Nanobody recognition of the toxin YafO

The site considered here on YafO, an mRNA interferase toxin from Escherichia coli, mixes nonpolar side chains with acidic ones. The chemical problem is to cover the first kind without stripping water from the second and offering nothing in return.

Target sequence: MRVFKTKLIRLQLTAEELDALTADFISYKRDGVLPDIFGRDALYDDSFTWPLIKFERVAHIHLANENNPFPPQLRQFSRTNDEAHLVYCQGAFDEQAWLLIAILKPEPHKLARDNNQMHKIGKMAEAFRMRF

Starting nanobody: QVQLVESGGGLVQAGGSLRLSCAASGFTAFVRVTAWFRRAPGKEREFVAAIEWSGGSTFYTDSVKGRFTISRDHAKNTVSLQMNSLRPEDTAVYYCAARPGSSRPFAEGDFSYWGQGTRVTVSA

Numbering runs sequentially along each chain. Initially, binder F27 and F30 in CDR1 rest against target A84/K105 and L13/E17/L21 respectively, while binder R32 forms a salt bridge with target D24. In CDR2, S54 hydrogen-bonds to target D36, and in CDR3, P100 and Y113 meet the target helix around E17. All structures and binding outcomes are computed, not measured.

Trial 1. Once S54R is made, the predicted interaction with the target weakens. Serine hydrogen-bonds to target D36, and arginine could in principle form a salt bridge there. The variant cannot be placed reliably, however, so the cause is unclear. Serine stays.

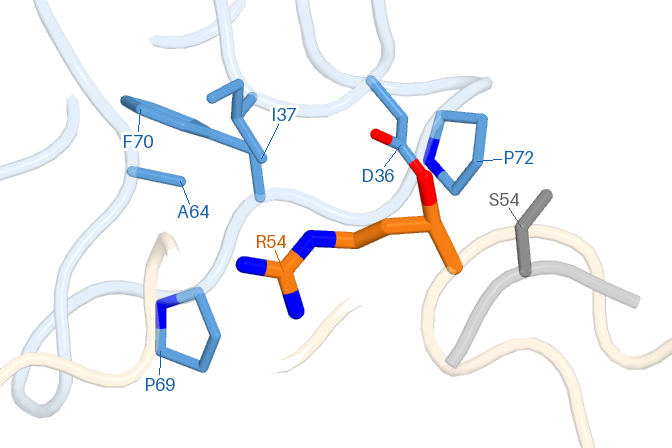
S54R, with the old side chain gray, the new one orange, and target residues including D36, I37 and P69 blue. These views use one predicted model apiece and draw its polar contacts as dashes; the text goes by what most predictions agree on, which may be fewer bonds.

Trial 2. With A29I and P100L together, predicted binding is about the same. Binder A29 only grazes target I37 and A64, while P100 lies against target E16 and E17. No dependable structure shows where the larger side chains go, and the pair is not kept.

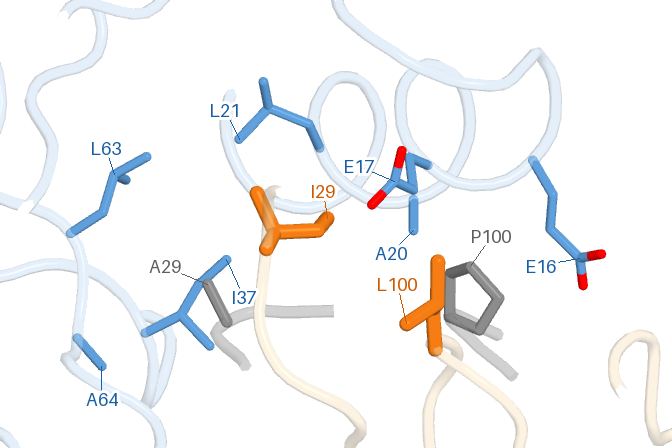
A29I and P100L with target E16, E17, I37 and L63.

Trial 3. The G26R variant is expected to bind more loosely than the best design so far. This CDR1 glycine has no lasting target contact, and the variant's placement is uncertain. The loop may need glycine's backbone freedom, but contacts offer no explanation. Glycine stays.

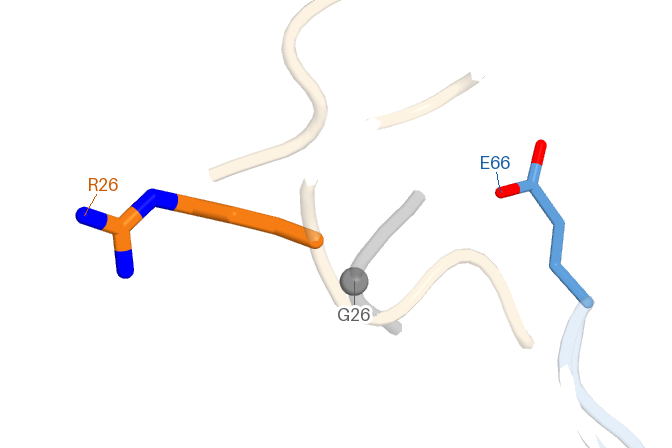
G26R with target E66.

Trial 4. Once A29I is made alone, the modelled interaction strengthens, and the change is carried forward. Isoleucine packs against target I37 and L63, plausibly filling nonpolar space that alanine leaves open. Binder F27 also reaches target I103, although F30 loses target L21. By inference, P100L offsets this benefit in trial 2.

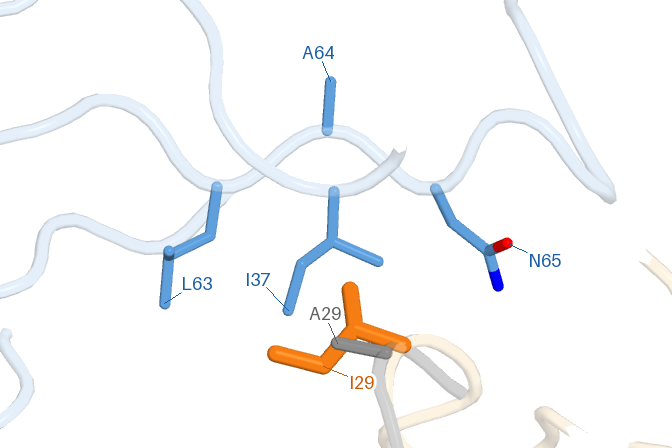
A29I with target I37, L63, A64 and N65.

Trial 5. With I29N, predicted binding suffers greatly. Asparagine is close to isoleucine in size but would bring a polar amide to target I37 and L63. No reliable pose emerges, so a need for nonpolar character remains an inference. Isoleucine stays.

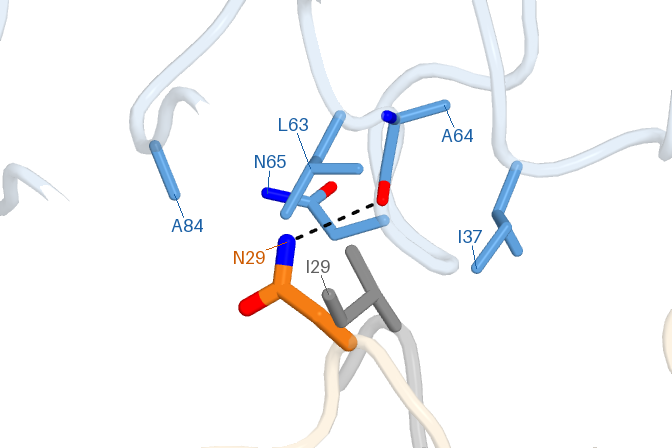
I29N with target I37, L63, A64 and A84.

Trial 6. The S54T variant is predicted to bind more loosely and is dropped. Threonine retains the hydroxyl that serine offers target D36 but adds a branch next to the backbone. That branch may fit poorly, though the modelled arrangement is too uncertain to tell.

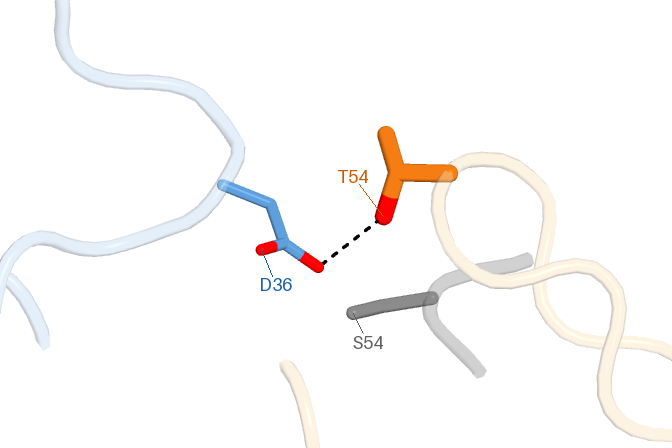
S54T with target D36.

Trial 7. Once T28R is made in CDR1, the computed interaction is undermined. Threonine merely brushes target N65, whereas arginine lies along N65, E66 and P69, and binder Q1, S25 and G26 gain contacts too. But binder I29 leaves target L63, and S54 loses its bond to target D36. These losses may outweigh the additions, and threonine stays.

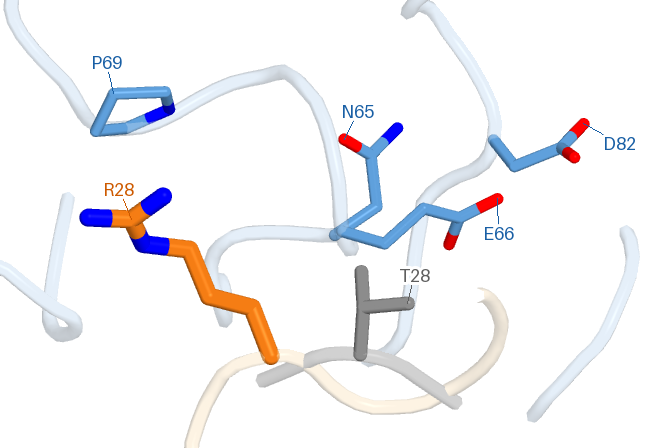
T28R with target N65, E66, P69 and D82.

Trial 8. With W53G in CDR2 and R99N in CDR3, predicted binding suffers slightly. The tryptophan has no consistent contact, and glycine only skims target D36 and N67, while asparagine gives up arginine's faint touch on target E16. Binder T28 and H74 gain loop contacts, but the bond from S54 to target D36 disappears. Neither change can be blamed alone, and both are dropped.

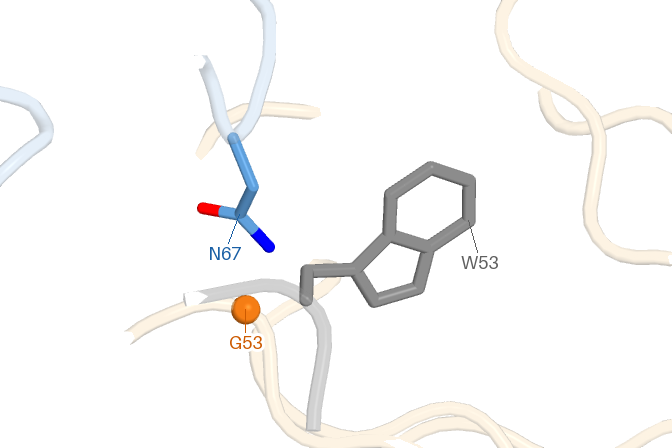
W53G with target N67.

Trial 9. The variant carrying F27Q and S54Y is expected to bind more tightly and becomes the best design so far. Glutamine trades phenylalanine's packing for a hydrogen bond to target K105. Tyrosine replaces serine's hydrogen bond with broad contact across target D36, I37, A64, E66 and P69. The binder shifts: T28 and the backbone of I29 hydrogen-bond to target E66, and F30 regains target L21. This trial cannot divide the credit.

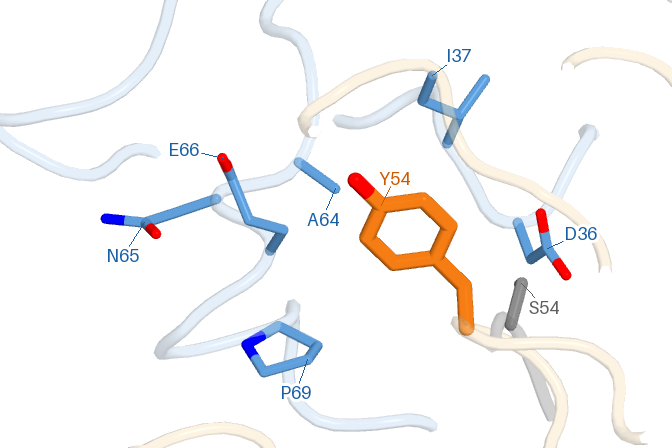
S54Y, with the old binder laid onto the new pose, beside target D36, I37, A64, E66 and P69.

Trial 10. Once Q27F and R32K are made, the predicted interaction is greatly weakened. Phenylalanine lies against target L13 and K105 but cannot supply glutamine's hydrogen bond. Lysine keeps arginine's salt bridges to target D24 and D36 but loses its contact with I37. Binder T28 and I29 also lose their bonds to target E66. Preserving charge pairs is apparently not enough, though either change could be responsible. Both are dropped.

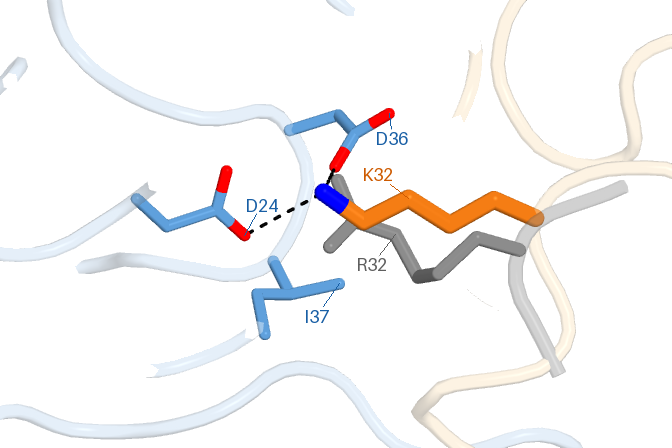
R32K with target D24, D36 and I37.

Trial 11. With G109S and S112V in CDR3, predicted binding improves slightly, and both are kept. Position 109 has no stable target contact before or after. At 112, a hydrogen bond to target E16 gives way to packing against it. A close approach between binder E52 and target D36 also disappears, perhaps easing repulsion. Neither change is tested alone.

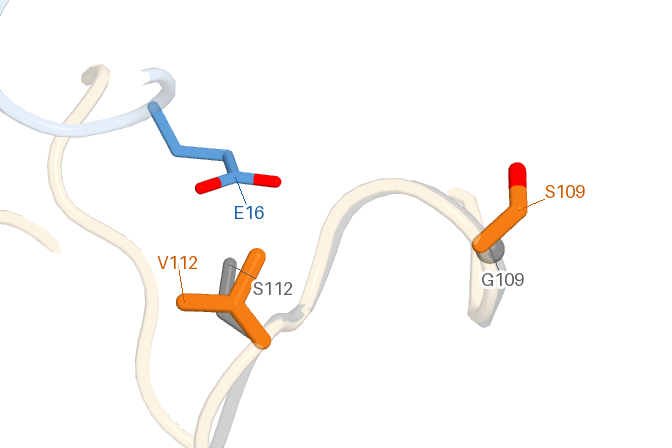
S112V and G109S with target E16.

Trial 12. The F30I variant is computed to bind far more loosely than the best design so far. Phenylalanine spans target L13, E17, L21, I37 and L63. Isoleucine is also nonpolar but probably cannot cover the same surface, although no trustworthy pose confirms this. Phenylalanine stays.

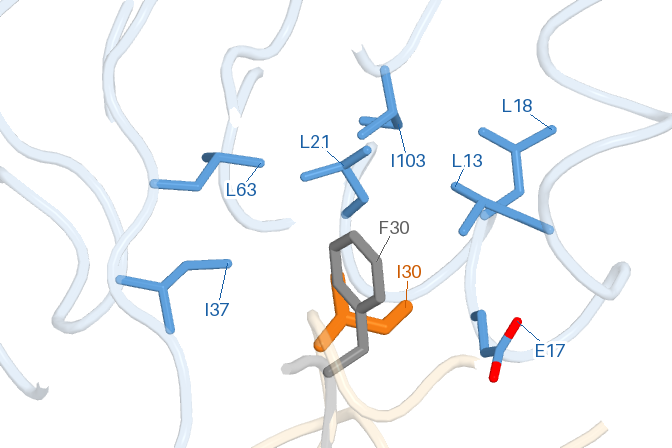
F30I with target L13, E17, L21, I37 and L63.

Trial 13. Once Y54S is made, the modelled interaction is severely undermined. Serine recovers its hydrogen bond to target D36 but gives up the ring's reach to I37, A64, E66 and P69. The binder moves, breaking the bonds from Q27 to target E17 and from T28 to target E66. This single reversal suggests that tyrosine supports the wider arrangement, and it stays.

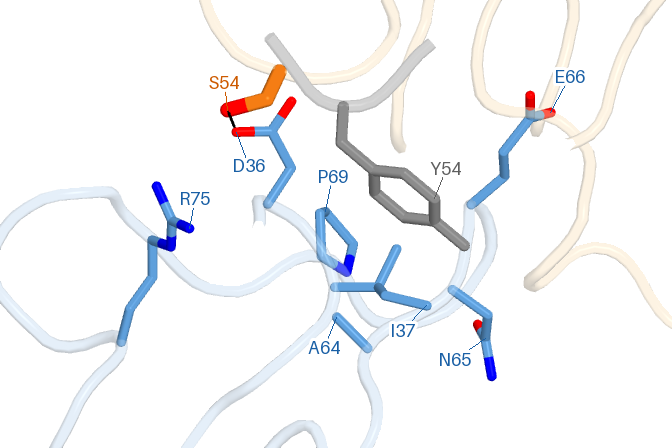
Y54S with target D36, I37, A64, E66 and P69.

Trial 14. With V112Y, predicted binding suffers greatly, and valine stays. Both side chains rest on target E16, so the local contact does not explain the result. Despite some new contacts elsewhere, binder Q27, F30 and Y54 lose interactions with target E17, L21 and A64 respectively. The bulkier ring may disturb how the other loops sit.

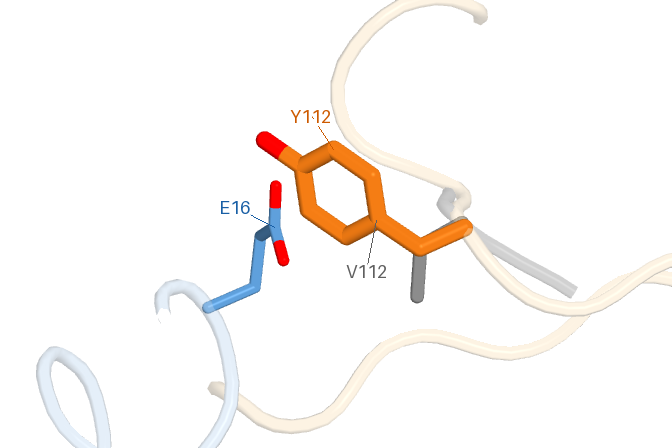
V112Y with target E16.

The best design overall comes from trial 11 and carries F27Q, A29I, S54Y, G109S and S112V. It is predicted to bind far better than the starting nanobody, with moderate confidence in the modelled interface.

Final sequence: QVQLVESGGGLVQAGGSLRLSCAASGQTIFVRVTAWFRRAPGKEREFVAAIEWYGGSTFYTDSVKGRFTISRDHAKNTVSLQMNSLRPEDTAVYYCAARPGSSRPFAESDFVYWGQGTRVTVSA

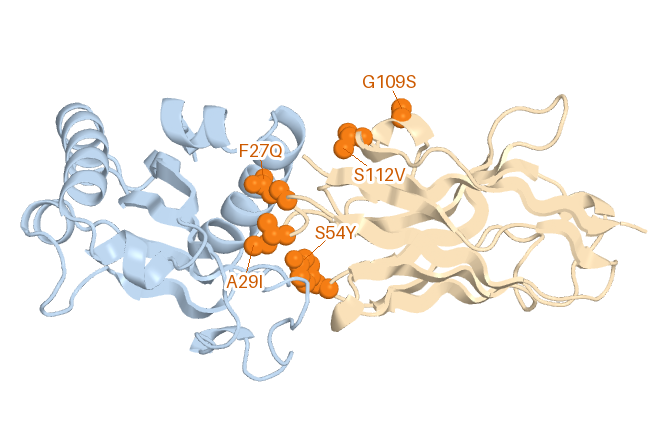
The final complex, with the target pale blue, the binder pale orange and side chains that differ from the start as orange spheres.

For this site, the predictions favor a binder with nonpolar I29 and aromatic F30 over the target patch around L63, and a broad tyrosine ring at 54 reaching from target D36 to P69. Single changes support these three positions most directly.

Around them, the favored model gives the target's acids polar partners, whose individual worth is less certain. Binder R32 pairs with target D24 and D36, binder Q27 and Y113 with target E17, and binder T28 with target E66. Beside target E16, the predictions favor compact residues, P100 and V112.

They disfavor asparagine at binder position 29, loss of either ring at 30 or 54, tyrosine at 112, and Q27F combined with R32K. They also disfavor arginine at 26, 28 or 54, despite the acidic surface nearby.